# Substitutions in a minibinder against RecX

The target was the regulatory protein RecX from Luteococcus.

Target sequence: MAFQQRRRRRPAQEAPAQADGPDANPMDVAREIALRRLTLRDHSRQELDEALAAKEVPEDVREALLARFEELGLVNDQNFAEQWTRARRSSRKLSRAAVRRELQAKGIDRDLIDETLEPIDHESEVELATELARKKWRSVHSLPREVAYRRMAGTLARKGYSSSVVTQVLREVVQAEPEEF

Starting binder sequence: MIMKKIFNKVLDPFRKAIKKGESLEELEEMLEILELLVEIFEKESSSSSVSKSEMDEIREVLREIAPLLEKLKKK

Here is the predicted structure of the unmutated complex.
């Protein structure tokens, strides 16, 4: 208790809002910025570096902090890529190709992206696209069949699914519709 | 939960470093990170994002490790 209260006084005097002032310790400021972001979610190394740069943290400070956080496991691009992929496919139903583009934008190394996405095969692409198509079908099934097809194809295309996956999935979903009277 | 997970990412290496006899400077840096995490979560606790019982668990862990650091300083 008392030990924590003494340490709290020091960080409060170096409040992040005035971090760019001449009295601020750049490493302490950078550490607080980085930890605040990491408590909200995981970050890639590049993503966290960009956040620190946007707060005008000097490059030498950013490199030292990120190298240290990697040693401690607070920053781990392999873990980030795996968790990001799982979350984006489950919540947004993104294709493998769309997740690849997102991981590239996060600065994940190409070999690591390939390793992370390797388990995602054609069958899992078809499975996820089918879930998305069946959900969309419920909102468009009453439209003319050509219009419904185009809207469903557009939905799948926006998620990054290949034309071969889209064609296969929509043929199965539309053909499976119960016959109307 | 989330706080406990990120806190343990530093706490576990810290405990290992103590057993290994790492330098006092490195141990102090890890402790500073742990203390800053507590300060961040105390502010979040007032916003209801972190439970009071979770904060109490973390404070107990800090009380546990402080004597270990004191032992190292006396060596």
């Amino acid at each position: 208790m008392a030990f924590q209260q003494r340490r709290r006084r020091r960080p409060a005097q170096e409040a992040p809002a005035q971090a760019d002032g001449p009295d601020a310790n750049p490493m302490d400021v950078a550490r607080e910025i980085a930890l605040r972001r990491l408590t909200l979610r995981d970050h890639s190394r590049q993503e966290l570096d960009e956040a620190l740069a946007a707060k005008e943290v000097p490059e030498d400070v950013r490199e030292a902090l990120l190298a240290r956080f990697e040693e401690l496991g607070l920053v781990n691009d392999q873990n980030f890529a795996e968790q990001w992929t799982r979350a984006r496919r489950s919540s947004r139903k993104l294709s493998r190709a769309a997740v690849r583009r997102e991981l590239q934008a996060k600065g994940i190394d190409r070999d690591l992206i390939d390793e992370t996405l390797e388990p995602i095969d054609h069958e899992s692409e078809v499975e996820l696209a089918t879930e998305l198509a069946r959900k969309k079908w419920r909102s468009v099934h009453s439209l003319p069949r050509e219009v419904a097809y185009r809207r469903m194809a557009g939905t799948l295309a926006r998620k990054g699914y290949s034309s071969s996956v889209v064609t296969q999935v929509l043929r199965e979903v539309v053909q499976a519709e119960p016959e109307e009277f | 939960m989330i706080m406990k997970k990120i806190f343990n990412k530093v706490l576990d290496p810290f405990r290992k470093a103590i057993k290994k006899g790492e330098s006092l400077e490195e141990l102090e840096e890890m402790l500073e990170i742990l203390e800053l995490l507590v300060e961040i979560f105390e502010k979040e606790s007032s916003s209801s994002s972190v439970s009071k019982s979770e904060m109490d668990e973390i404070r107990e862990v800090l009380r546990e490790i402080a004597p270990l650091l004191e032992k190292l300083k006396k060596k």

All structures and binding effects described here were computed, not measured.

## Mutant 1

For predicted binding to the target, the combination of E26D, E29R, L36Q and E39I was very harmful. The mutant had no reliable placement on RecX. In the starting binder, Glu26 and Glu29 of helix 2 both formed salt bridges with target Arg68, Leu36 lay against target Arg31, Glu32 and Leu35, and Glu39 had no consistent contact. Putting a positive charge at position 29, beside Arg68, was a plausible cause, although the four effects could not be separated. The starting binder remained the parent, the best design so far.

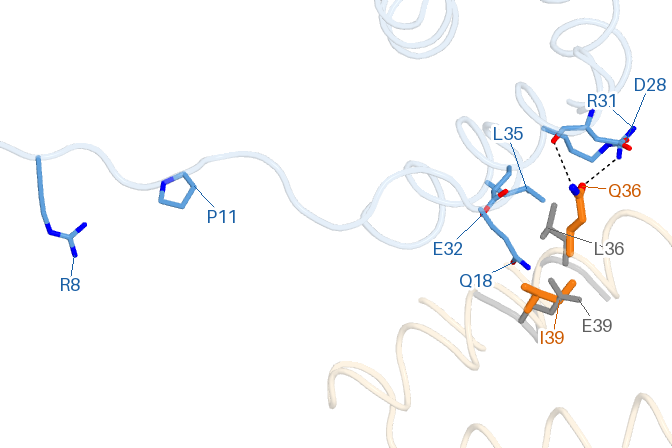
L36Q and E39I near target Arg31, Glu32 and Leu35, with old side chains in gray, new ones in orange and target residues in blue. These views use one predicted model apiece and draw its polar contacts as dashes; only those that persist from model to model count as bonds in the text.

## Mutant 2

With V10L, P13S, L31W and L37R, the modelled complex seemed much more loosely bound. Its geometry was too uncertain to assign contacts. In the parent, Val10 of helix 1 rested on target Leu74, Pro13 grazed target Leu72, and Leu31 had no regular partner. Binder Leu37 sat against target Leu35, so arginine there may have forced a charge into a hydrophobic contact. The set was dropped.

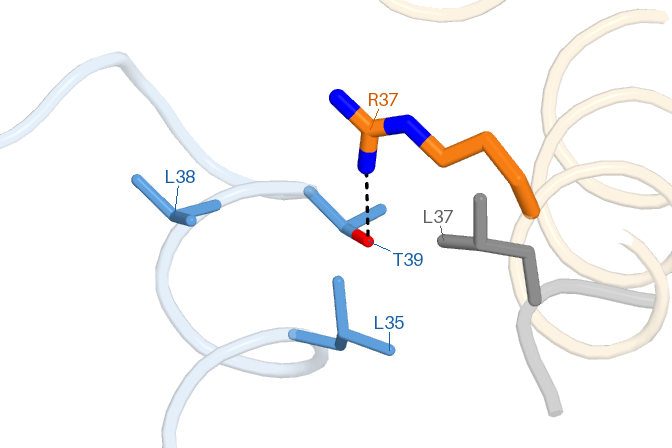
L37R with target Leu35, Leu38 and Thr39.

## Mutant 3

When E42M was made in the binder, predicted binding stayed put. Neither glutamate nor methionine at this helix 2 position held a contact with RecX. The binder shifted and its Glu29 picked up a salt bridge with target Arg31, without a net benefit. The parent was kept.

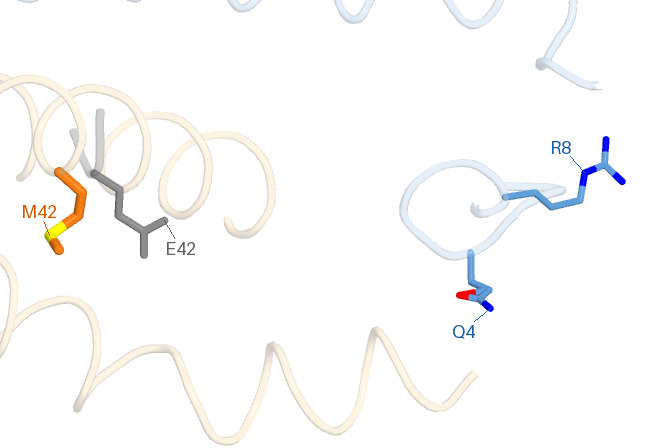
E42M with target Gln4 and Arg8.

## Mutant 4

For predicted binding, E26S was inconsequential. Binder Glu26 had lain against target Arg68 and paired with its charge, whereas the shorter, neutral serine made a hydrogen bond to it. Binder Glu29 also gained a salt bridge with target Arg31. A negative charge at position 26 therefore appeared dispensable, at least with a hydrogen bond in its place. The parent was unchanged.

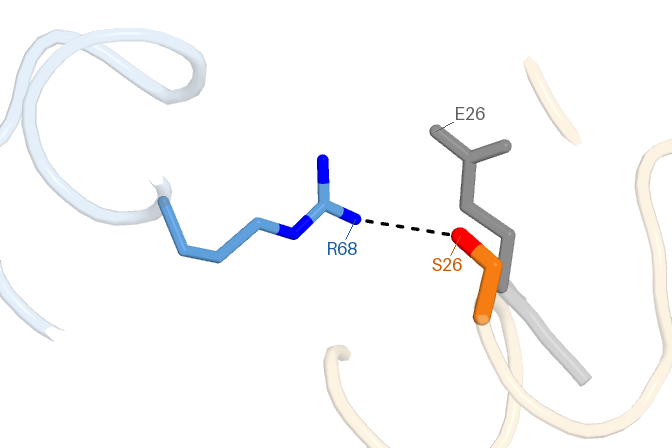
E26S with target Arg68.

## Mutant 5

With K16E, E39D, K43E and K71Y, the modelled complex seemed about as tightly bound as before. Binder positions 16, 39 and 71 had no lasting target contact in either form. The new Glu43 on helix 2 formed a salt bridge with target Arg36, while binder Ile33 lost its packing against target Arg31. The gain and the loss may have cancelled. The mutant was not carried forward.

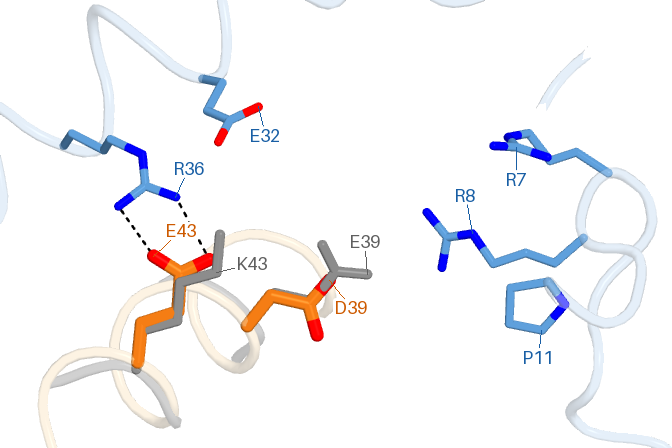
K43E and E39D with target Arg7, Arg8, Glu32 and Arg36.

## Mutant 6

When K9R, E39Q, E42D and L62Y were introduced, predicted binding held level. Arg9 on binder helix 1 did what lysine had done, pairing with target Asp42 and leaning on target Leu74, as suited another long, positive side chain. The other three positions, on helices 2 and 3, stayed out of regular contact with RecX. The parent was retained.

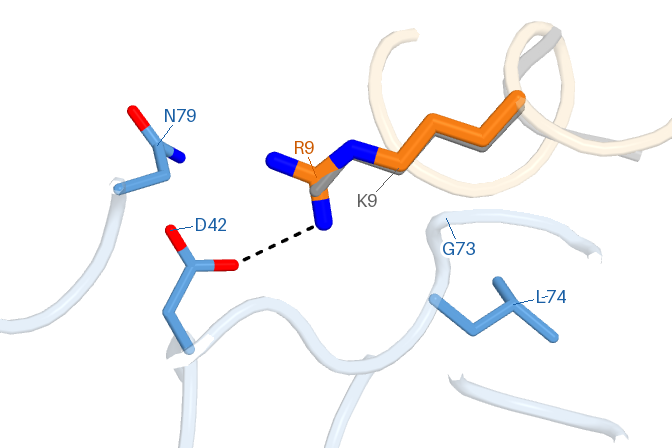
K9R with target Asp42, Gly73 and Leu74.

## Mutant 7

The pair E32D and L37F was strongly harmful to predicted binding. No dependable binding mode emerged. In the parent, Glu32 reached target Arg31 for a salt bridge and Leu37 met target Leu35. Aspartate may have been too short for the first contact, or phenylalanine too bulky for the second. If position 37 was responsible, being hydrophobic was not enough there. Both substitutions were discarded.

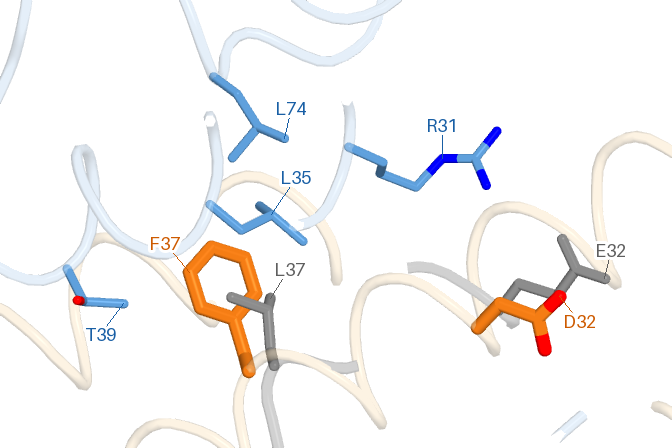
L37F and E32D with target Arg31, Leu35, Thr39 and Leu74.

## Mutant 8

With E35P alone, the modelled complex seemed far more loosely bound. The mutant's position on RecX was uncertain, yet binder Glu35 had held no target contact, so no lost side-chain interaction explained the result. Proline lacks the backbone NH needed for helical hydrogen bonding, and probably distorted helix 2, which carried most of the interface. The parent was kept.

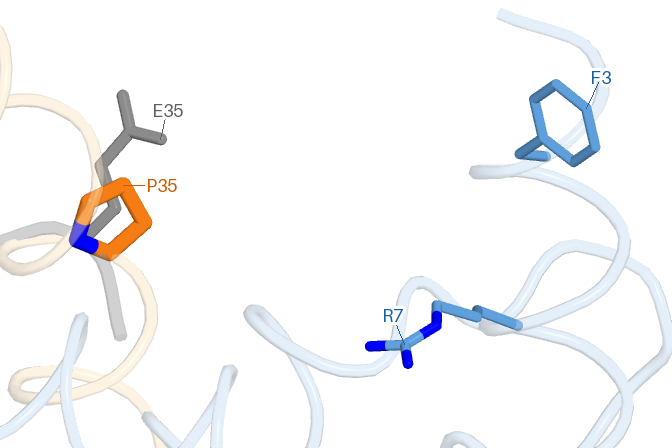
E35P with target Phe3 and Arg7.

## Mutant 9

When K43E was made by itself, predicted binding went up. Binder Lys43 had no stable partner, whereas glutamate formed a salt bridge with target Arg36. Reversing the charge near that arginine was the likely source of the gain. The same bridge had appeared in mutant 5, which suggested that the other substitutions there had offset its benefit. This mutant became the parent.

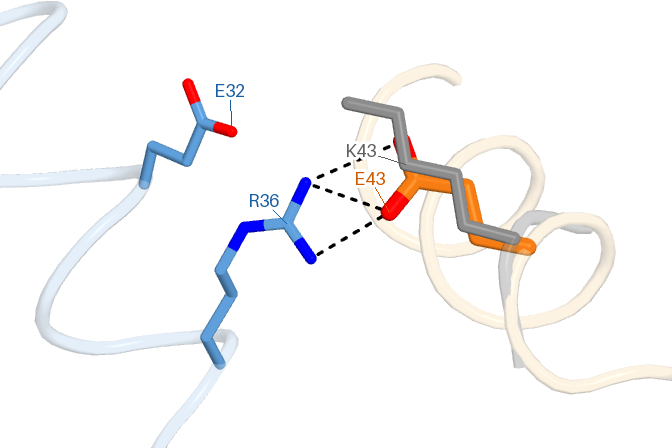
K43E with target Glu32 and Arg36.

## Mutant 10

For predicted binding, M1N together with P13E was beneficial. Binder residue 1 made no regular contact before or after. Pro13 had only brushed target Leu72, but Glu13 packed against it, presumably through the nonpolar part of its side chain. Elsewhere, binder Ile2 gained contact with target Arg41, and binder Lys9 came off target Leu74. Removing a proline may also have made helix 1 more regular, although neither substitution was tested alone. Both joined K43E in the new parent.

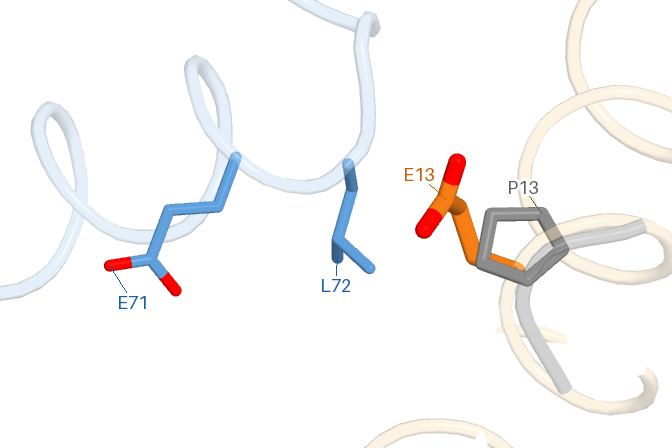
P13E with target Glu71 and Leu72.

## Mutant 11

With E29N and I33V, the modelled complex seemed much more loosely bound. In this parent, Glu29 formed salt bridges with both target Arg31 and Arg68, whereas the neutral Asn29 held no target contact. Binder Ile33 had touched target Arg31 and Leu35, and valine, one carbon smaller, kept only Leu35. The lost charge, the reduced packing or both could have accounted for the drop. Neither substitution was kept.

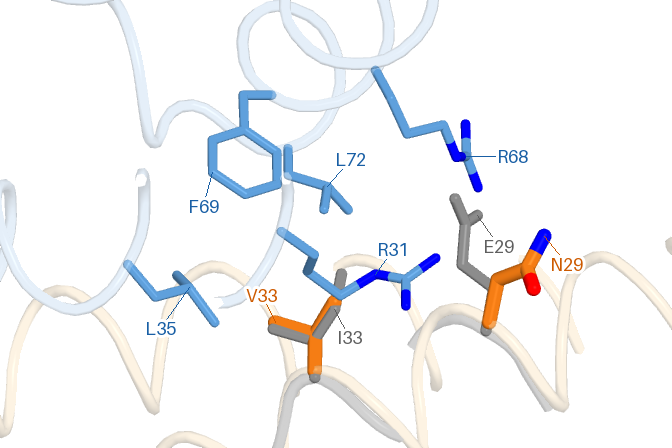
I33V and E29N with target Arg31, Leu35, Arg68 and Phe69.

## Mutant 12

When E13L, E26L, E29A and F41L were combined, predicted binding fell sharply. The mutant could not be placed with confidence. In the parent, Glu13 lay on target Leu72, while Glu26 and Phe41 only skimmed target Arg68 and Thr39, respectively. Ala29 could not reproduce the salt bridges of Glu29, and Leu26 offered Arg68 no polar side chain in their place. That was a plausible explanation, though not an isolated one. The parent stood.

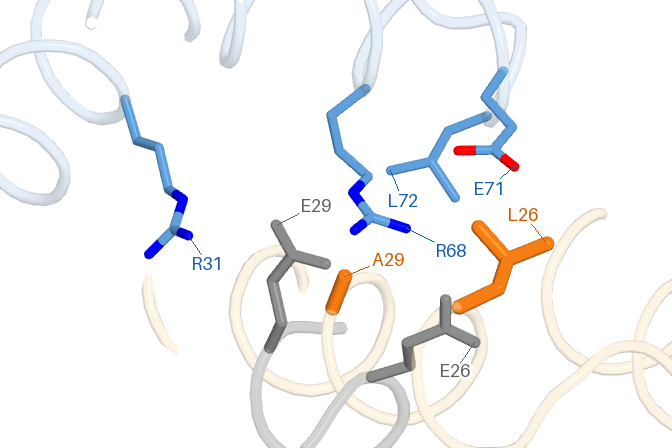
E29A and E26L with target Arg31, Arg68 and Leu72.

## Mutant 13

For predicted binding, the set K5L, V10I, E13D and I33V was very harmful. It yielded no trustworthy arrangement of the complex. Binder Lys5 had no consistent partner, but the other three residues all touched hydrophobic side chains of the target: Val10 met Leu74, Glu13 met Leu72, and Ile33 met Leu35. Adding a carbon at one site and removing one at two others may have spoiled a close fit. The set was dropped.

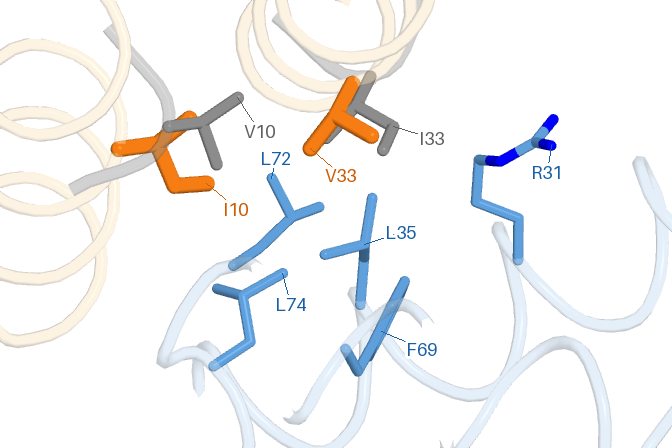
I33V and V10I with target Leu35, Phe69, Leu72 and Leu74.

## Mutant 14

With I2F, E13D, E29Q and E43Q, the modelled complex seemed far more loosely bound. Binder Phe2 added target Leu40 to the Thr39 and Arg41 contacts of isoleucine, and binder Glu26 regained a salt bridge with target Arg68. However, the shorter Asp13 scarcely reached target Leu72, and binder Lys9 lost a hydrogen bond to the backbone of target Gly73.

Binder Gln29 traded two salt bridges for a hydrogen bond to target Arg68, and Gln43 likewise kept only a hydrogen bond to target Arg36. Glutamine has nearly the shape of glutamate, so these losses suggested that charge mattered, without proving it for either site. The parent was retained.

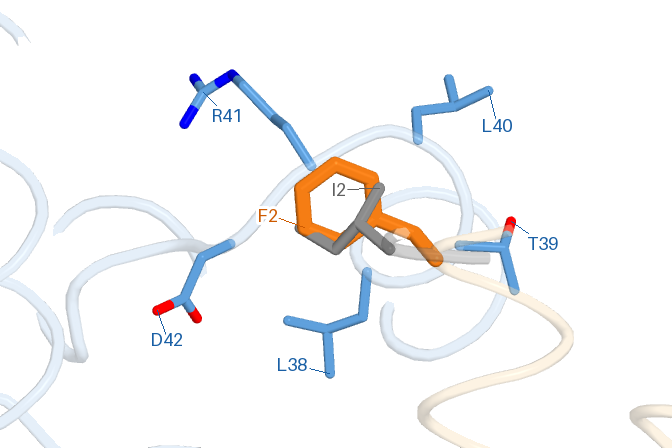
I2F with target Thr39, Leu40 and Arg41.

## Mutant 15

When E26S, E29D, L36T and K75Q were made together, predicted binding went up. Binder Glu26 had been in marginal contact with target Arg68, whereas Ser26 hydrogen-bonded to it, including through the backbone. Binder Asp29 kept the salt bridge and packing with Arg68 but gave up the bridge to target Arg31. The smaller Thr36 also left Arg31 while staying against target Glu32 and Leu35. Binder residue 75, at the C terminus, remained free.

Elsewhere, binder Ile33 gained contact with target Phe69, and binder Lys9 lost its hydrogen bond to the backbone of target Gly73. Shorter side chains may have let helix 2 settle more snugly. E26S alone had been neutral in an earlier parent, and no single substitution could be credited. All four were carried into the new parent.

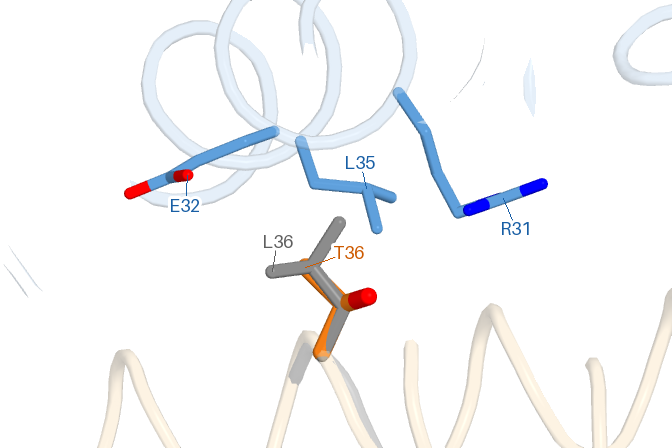
L36T with target Arg31, Glu32 and Leu35, with the old binder superimposed on the new pose.

## Mutant 16

For predicted binding, I6V, L37A, I40K and E43K together were severely harmful. The mutant had no well-defined place on RecX. In the parent, Ile6 lay against target Leu38 and Thr39, Leu37 against target Leu35, and Ile40 against target Leu35 and Arg36. Valine and alanine probably thinned this packing. Glu43, though close to the like-charged target Glu32, had paired with Arg36, and lysines at binder positions 40 and 43 may have repelled that arginine. The parent was kept.

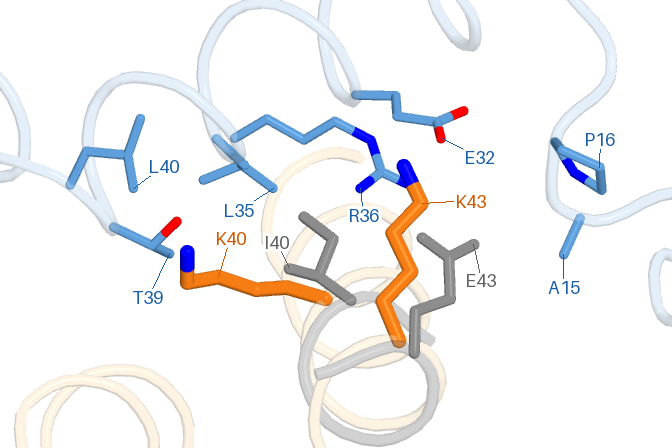
I40K and E43K with target Glu32, Leu35 and Arg36, with the mutant superimposed on the earlier design's pose.

## Final design

The best design was mutant 15, carrying M1N, P13E, E26S, E29D, L36T, K43E and K75Q. It was predicted to bind far better than the starting binder, with a confidently modelled interface.

Final binder sequence: NIMKKIFNKVLDEFRKAIKKGESLESLEDMLEILETLVEIFEEESSSSSVSKSEMDEIREVLREIAPLLEKLKKQ

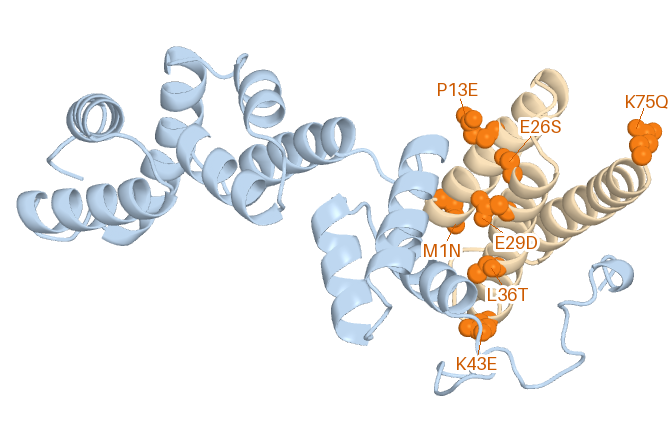
The whole final complex, with the target in pale blue, the binder in pale orange and side chains that differ from the start as orange spheres.

## What the predictions favored

The predictions favored a closely fitted, largely hydrophobic center. On binder helix 2, Ile33, Thr36, Leu37 and Ile40 gathered around target Leu35, with Ile33 also reaching Phe69 and Met30 covering Leu72. On helix 1, Ile2, Met3 and Ile6 met target Thr39, Val10 met Leu74, and Glu13 was long enough to lie on Leu72. Position 36 accepted leucine or threonine. Every mutant altering Val10, Ile33 or Leu37 fared much worse, though always with other substitutions present.

Around that center, the predictions favored acidic binder residues facing the target's arginines. Glu43 opposite Arg36 was the only gain traced to a single substitution. Position 29 suited glutamate or aspartate opposite Arg68, while position 26 could serve the same arginine with a hydrogen-bonding serine. Binder Glu32 lay against target Arg31 and paired with target Arg6.

The predictions argued against proline in the middle of helix 2 and, less directly, against removing the negative charge at binder position 29 or 43, or placing charged or differently sized side chains in the closely packed positions. Substitutions at positions without target contacts, such as 42, 62 and 71, brought no evident gain.